# Designing a nanobody against molybdopterin converting factor subunit 1

The target is molybdopterin converting factor subunit 1: MKVRILYFARLRETLSIDEETIELPERTTVETLLGILKNRHQALRRLRFLVAVNAEYASPNRGLREGDVIALFPPVSGG

The starting nanobody, numbered sequentially along its chain: QVQLVESGGGLVQPGGRLRLSCAASGFTSRILLMQWYRQSPGTERELVAAILTGDGRADYGDSVKGRFTISRDNAKTTVYLEMNSLKPEDTATYYCSADDPRGDYWGRGTQVTVSS

The two are predicted to dock like this:
């Protein structure tokens, strides 16, 4: 399945990327996706961020679907 | 693409309240995240509040938590910042921002002045 990743604010600036499309195994969770993204972008390991799926806050165990839009953005208070 | 128009600022006494509005327009399909920033002269711009448009979940900076409320209309094209218990240190130009895959969009800001 394919999903879109959007990087906001300092994440976009630090990674020099605003979005990417990634192909994932079926039933991939948010937690698994974050592990994949941190391997692709080592700088994510030192950044604090929150995750939304289709503009809704997502739990680590939430399963992803074809065409999902995943947004990574910094927390207001931790940022 | 996205145009952001802030309004609702003004002069208010300490302990007062104001409601700021931010209207977003343009050909951007879905706005995922909307934010309020503020800046006083000689300081860095401070992120004050953010809201996810899908579920309405909000996050706040420590200096405003419990006093400010960010919200959105049903069409998710207008975002509000309700400011209560205002303090002189809340004096700043307030800017809204919308999700932007290509860069930062900022309005001209709206001035909030809290003084006796």
């Amino acid at each position: 399945m394919k999903v879109r990743i959007l990087y906001f604010a300092r994440l976009r600036e630090t990674l020099s990327i605003d979005e990417e499309t990634i192909e994932l195994p079926e039933r991939t969770t948010v937690e698994t996706l974050l592990g994949i993204l941190k391997n692709r972008h080592q700088a994510l390991r030192r950044l604090r961020f929150l995750v939304a799926v289709n503009a809704e806050y997502a739990s680590p165990n939430r399963g992803l679907r074809e065409g999902d839009v995943i947004a990574l953005f910094p927390p207001v208070s931790g940022g | 693409q996205v145009q952001l128009v802030e309004s609702g600022g003004g002069l208010v006494q300490p302990g007062g309240r104001l409601r700021l509005s931010c209207a977003a327009s343009g050909f951007t399909s879905r706005i995922l995240l909307m934010q309020w920033y503020r800046q006083s002269p000689g300081t860095e711009r401070e992120l004050v509040a953010a809201i996810l448009t899908g579920d309405g979940r909000a996050d706040y900076g420590d200096s405003v938590k419990g006093r400010f409320t960010i919200s959105r209309d049903n069409a998710k094209t207008t975002v509000y910042l309700e400011m209560n218990s205002l303090k002189p240190e809340d004096t700043a130009t307030y800017y809204c921002s919308a999700d932007d895959p290509r860069g930062d969009y900022w309005g001209r800001g709206t001035q909030v002045t809290v003084s006796s």

Every structure and outcome here comes from computational prediction of the binding interface, not from measurement.

## CDR3 and CDR2 at the target's R12 and Y57

Round 1 tries D104M in the nanobody's CDR3, and predicted affinity falls. D104 forms a salt bridge with the target's helical R12, though it also lies near the like-charged E13. With methionine, the complex cannot be modelled with confidence. Losing the salt bridge probably costs more than relieving the repulsion gains.

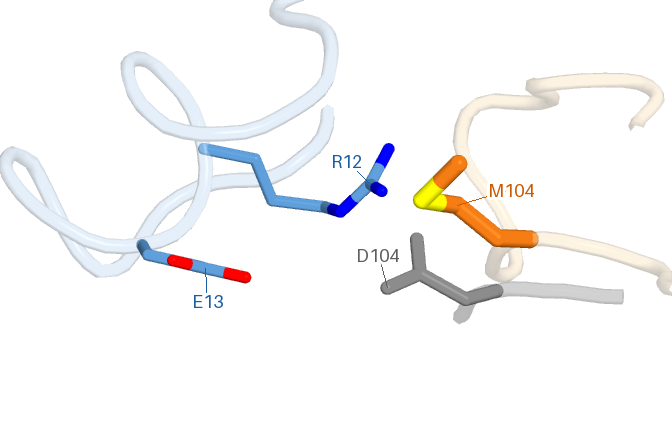
D104M beside the target's R12 and E13, with the old side chain gray, the new one orange and target residues blue. These views use one predicted model apiece and draw its polar contacts as dashes; a bond that most other predictions lack is treated as absent in the text.

In round 2, R57K in CDR2 leaves predicted affinity about where it was. Lysine rests against the target's Y57 just as arginine does, and the binder's L52 picks up a contact with the target's A55. One long, positive side chain seems as good as the other, and the starting design remains the incumbent.

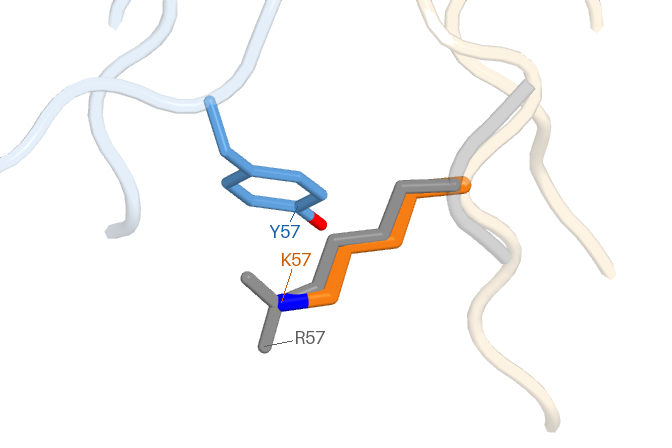
R57K with the target's Y57.

Round 3 brings D100Q to CDR3, which is predicted to be tolerated, with no real gain or loss. D100 hydrogen-bonds to the target's R12 through its backbone, while glutamine makes no lasting contact with the target. That bond appears dispensable, and the incumbent stays.

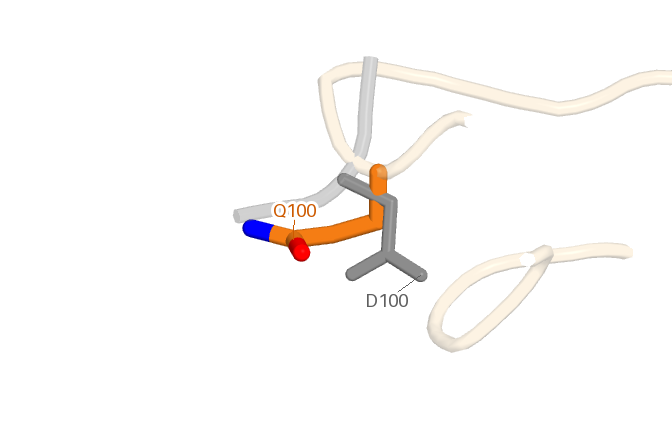
D100Q, with no target residue near enough to be drawn.

D100Y, in round 4, comes out behind in the prediction. The backbone bond to the target's R12 gives way to a complex whose arrangement is uncertain. Since glutamine loses that bond harmlessly, the likelier problem is fitting a bulky ring into the loop.

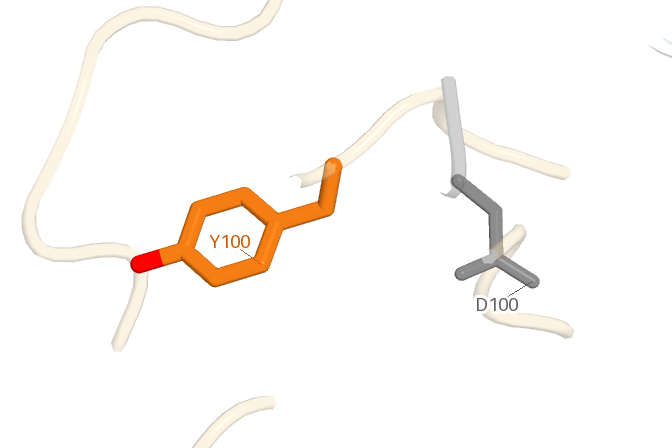
D100Y, with no target residue within drawing range.

Round 5 tests R57V, and predicted affinity rises, making this the new incumbent. Valine lies against the target's Y57, as arginine and lysine do, so the contacts alone don't explain the difference. A short, branched hydrophobic group may sit against the aromatic ring with less loss of flexibility than a long, charged one.

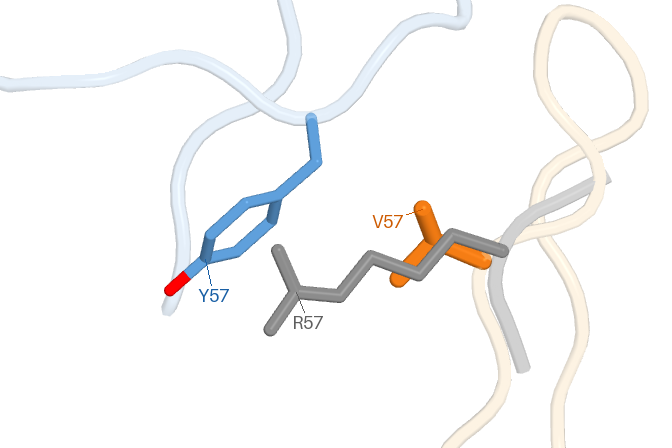
R57V alongside the target's Y57.

## CDR3 and CDR1 along the target's strands and loops

In round 6, P101E in CDR3 is predicted to bind more tightly. In the incumbent, proline touches the target's strand residues L6 and F8. Glutamate keeps L6, trades F8 for V69 and forms a salt bridge with the target's R4. Elsewhere, the binder's R30 meets the target's N54, and its L52 meets the target's A55. Glutamate seems suited to this spot because its carbon stem can lie on a hydrophobic patch while its tip reaches a positive charge. It is carried forward with V57.

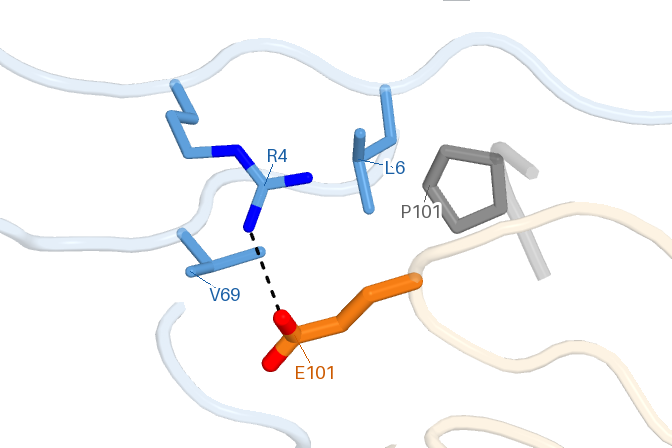
P101E with the target's R4, L6 and V69, the old binder laid onto the new pose.

The predicted effect of D100E, in round 7, is negative. By now D100 only grazes the target's L6 and F8, and glutamate grazes F8 alone. The binder's L32 also loses the target's A55, and E101 loses V69. The charge is unchanged, so the extra length may be unsettling nearby contacts.

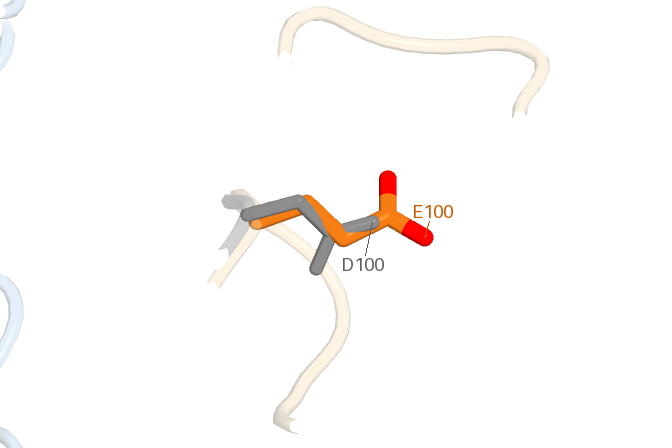
D100E, with no target residue close enough to appear.

Round 8 makes the substitution D104Q, and predicted affinity falls sharply. The salt bridge to the target's R12 dwindles to a faint touch, and the binder's R30 leaves the target's N54. Glutamine is polar but uncharged. Together with the methionine result, this suggests that the negative charge is what position 104 contributes.

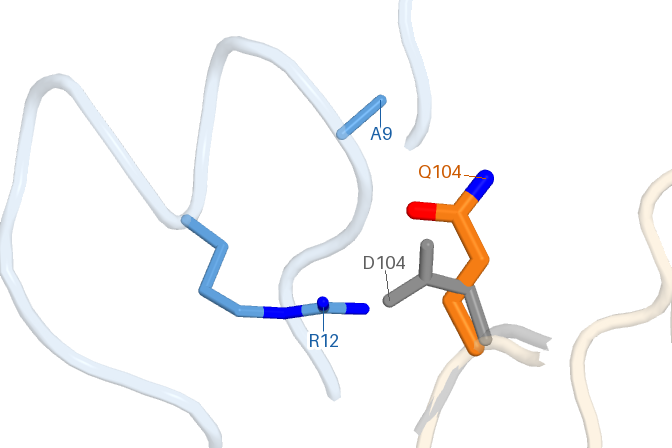
D104Q near the target's A9 and R12.

R30Q in CDR1, the subject of round 9, is predicted to bind more weakly. Arginine lies against the target's loop residue N54, whereas the shorter glutamine only brushes the target's A55. The binder's Y60 and D62 gain hydrogen bonds to the target's S77, while E101 loses V69. The new bonds apparently fail to make up for what arginine's reach provides.

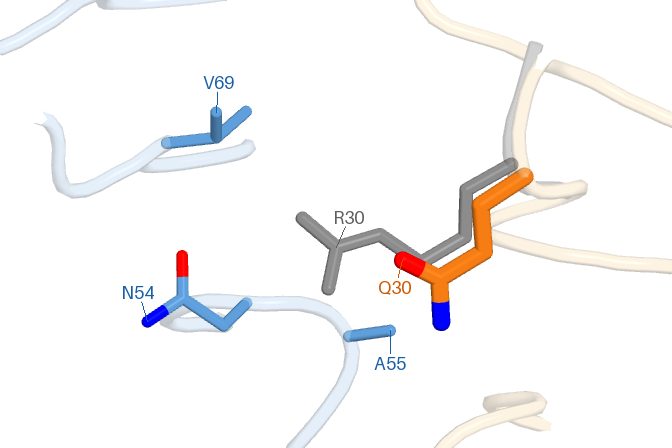
R30Q with the target's N54, A55 and V69.

## CDR2 at the target's A52 and F73

Round 10 tries L52R in CDR2, which comes out far behind in the prediction. The binder's L52 nestles among the target's A52, A55, E56, Y57 and F73. With arginine, no reliable binding arrangement emerges. Despite the acidic E56 nearby, the site is largely hydrophobic, and a big charged group is probably hard to bury there.

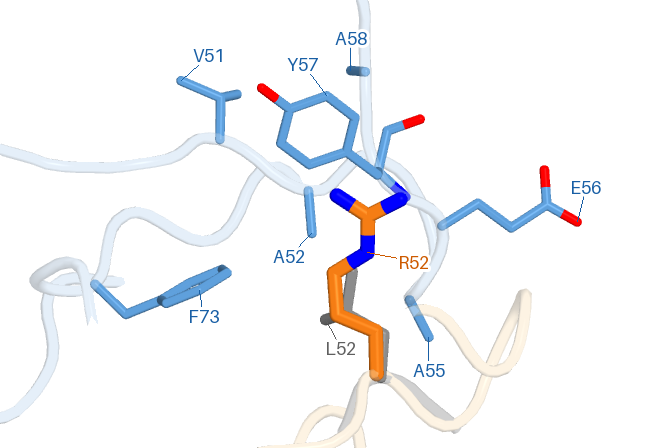
L52R among the target's V51, A52, A55, E56, Y57, A58 and F73, the variant laid onto the earlier design's pose.

With L52K in round 11, predicted affinity drops steeply. Leucine's snug set of contacts is again replaced by an uncertain complex. Lysine is slimmer than arginine, but it too is long and charged, and it presumably fits this pocket poorly for similar reasons.

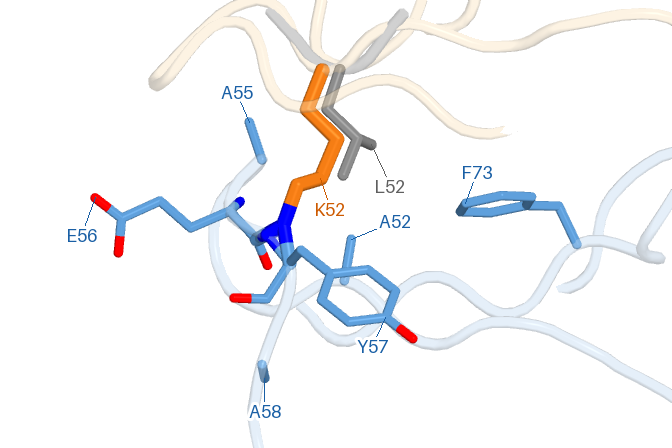
L52K amid the target's A52, A55, E56, Y57, A58 and F73.

## CDR3 and CDR1 around the target's F8

In round 12, D100I is predicted to be damaging. Isoleucine skims the target's L6 and F8 as lightly as aspartate does, and the binder's R30 loses the target's N54. A hydrophobic side chain finds no extra grip here. Position 100 may matter more for the shape of CDR3 than for direct contact.

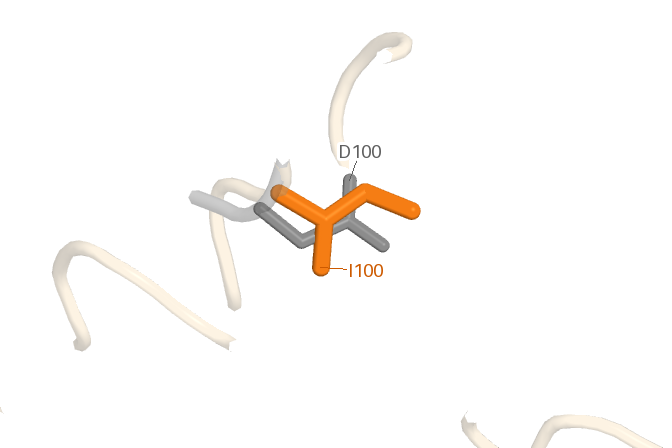
D100I, with no target residue near enough to show.

Round 13 tests L32I in CDR1, and predicted affinity rises sharply. Both isomers contact the target's F8 and A55, so the visible changes are elsewhere. The binder's L33 gains a contact with F8, and D99 forms a salt bridge with the target's R12. Meanwhile, the binder's L52 lets go of A55 and E101 of V69. Isoleucine branches closer to the backbone, which may seat CDR1 and the neighboring CDR3 more favorably. I32 joins V57 and E101 in the incumbent.

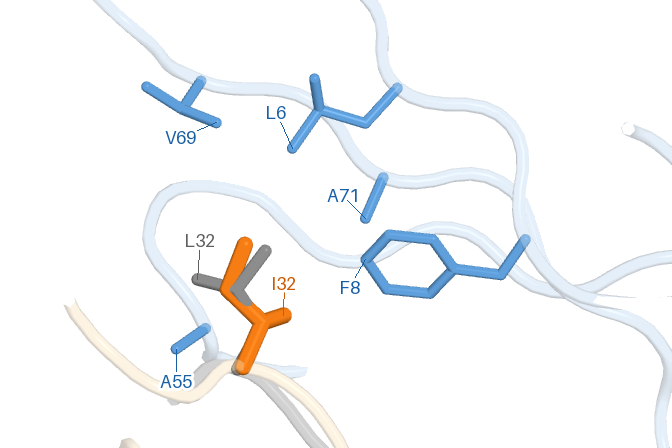
L32I with the target's L6, F8, A55, V69 and A71.

## The polar contacts of CDR2 and the CDR3 loop

D55L in CDR2, tried in round 14, is predicted to bind far more weakly. The binder's D55 sits against the target's E56 and hydrogen-bonds to the backbone of the target's Y57. The leucine variant cannot be placed on the target with confidence. Leucine is similar in size but has no side-chain hydrogen-bond acceptor, which suggests that this bond helps anchor CDR2.

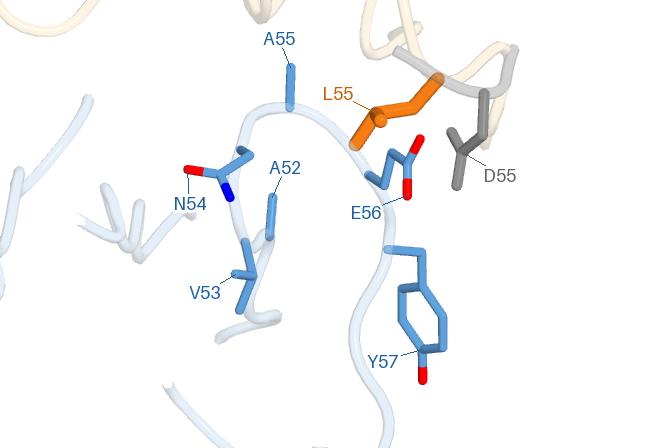
D55L with the target's A52, V53, N54, A55, E56 and Y57, the variant laid onto the earlier design's pose.

Round 15 puts G103Y into CDR3, and the predicted effect is neutral. Neither glycine nor tyrosine holds a consistent contact with the target. There seems to be room for a ring but nothing for it to gain, so the incumbent keeps its glycine.

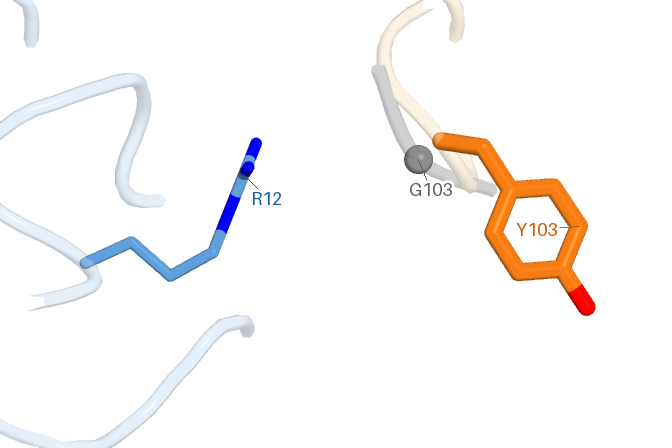
G103Y near the target's R12.

In round 16, E101L comes out behind in the prediction. Leucine preserves the backbone hydrogen bond to the target's R4, but it loses the salt bridge and touches V69 instead of L6. Like proline before it, leucine offers only a nonpolar side chain. Both trail glutamate, pointing to the charge pair with R4 as the likely advantage.

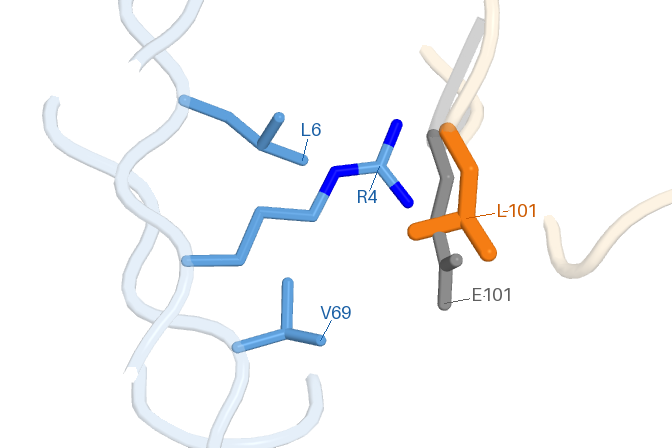
E101L with the target's R4, L6 and V69.

## Around the target's F8, F73 and R12

Round 17 tries L33Y in CDR1, and the predicted effect is negative. Tyrosine meets the target's F8 and F73, as leucine does, and the binder's E101 even regains the target's V69. These contacts don't account for the decline. The larger, flatter side chain may simply fit the phenylalanines less well.

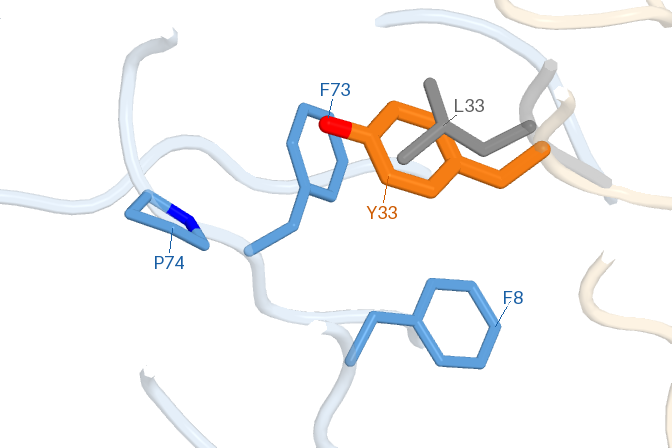
L33Y with the target's F8, F73 and P74.

L52M, in round 18, is predicted to be severely damaging. Methionine keeps leucine's contacts with the target's A52, E56, Y57 and F73, and adds A55. The binder's I32 gains the target's A71, and E101 gains V69. However, the binder's L33 loses F8 and D99 loses its salt bridge to R12, the very contacts that arrived with L32I. Arginine, lysine and methionine all reach farther than leucine, so this pocket probably selects for compact shape as well as hydrophobicity.

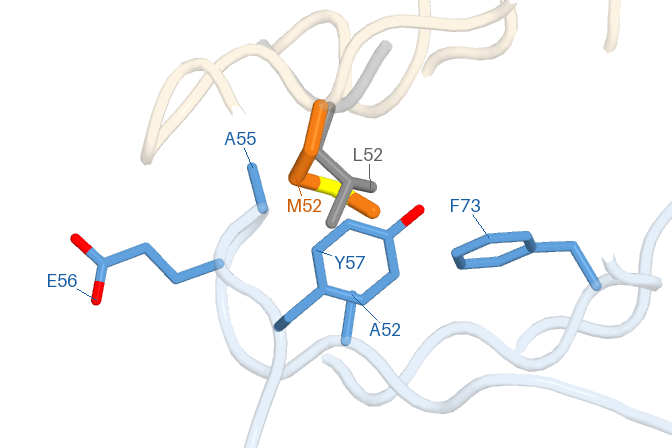
L52M among the target's A52, A55, E56, Y57 and F73.

In round 19, G103P lowers predicted affinity. Proline, like glycine, has no stable contact with the target, yet its neighbors are disturbed. The binder's D99 loses its salt bridge to the target's R12, and E101 loses both its salt bridge and its backbone bond to R4, although I32 gains the target's A71. Since tyrosine is tolerated here, proline's constrained backbone is the likely cause, pulling CDR3 out of position.

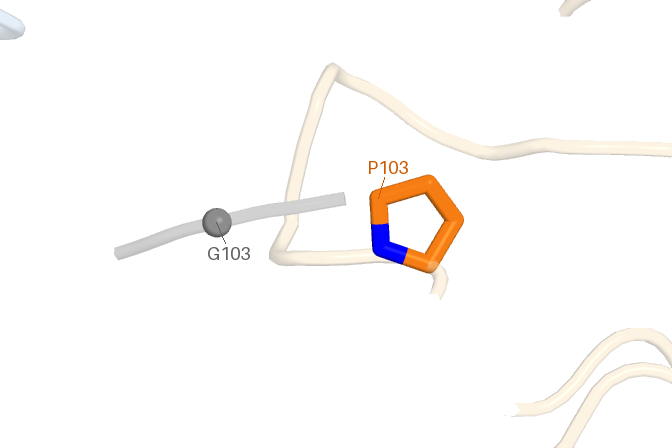
G103P, the old binder laid onto the new pose, with no target residue close enough to be drawn.

## What this target wants from a binder

The best design overall carries L32I, R57V and P101E. It comes out far ahead of the starting nanobody in the prediction, and its interface is modelled with confidence.

Its sequence is: QVQLVESGGGLVQPGGRLRLSCAASGFTSRIILMQWYRQSPGTERELVAAILTGDGVADYGDSVKGRFTISRDNAKTTVYLEMNSLKPEDTATYYCSADDERGDYWGRGTQVTVSS

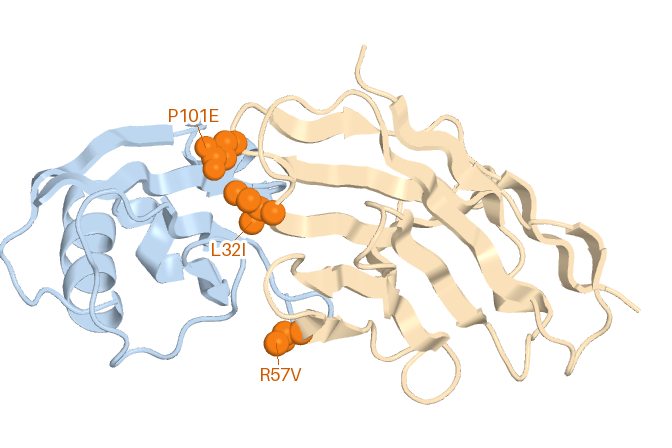
The final complex, with the target pale blue, the binder pale orange and the side chains that differ from the start as orange spheres.

The predictions favor branched, aliphatic side chains against the target's hydrophobic and aromatic surface. The binder's I32 covers the target's F8 and A55, and L33 covers F8 and F73. Its L52 fits among the target's A52, E56, Y57 and F73, and its V57 rests on Y57. Shape appears to matter closely: isoleucine does far better than leucine at 32, and leucine far better than methionine at 52.

They also favor acidic CDR3 residues facing the target's arginines, with E101 pairing with R4, and D99 and D104 with R12. In CDR2, they favor keeping D55 for its hydrogen bond to the target's backbone, and in CDR1, the long R30 against the target's N54. The binder's G54 bonds to the backbone of the target's A55, while L47 and D59 hold the target's V76. Those three positions and D99 are never varied, so their preferences remain untested.

The changes to avoid, according to the predictions, are removing the negative charge at binder positions 55, 101 or 104, placing long or charged side chains at 52, and putting tyrosine at 33. Even positions with little direct contact need care: nothing tried at 100 improves on aspartate, and 103 accepts tyrosine but is set back by proline.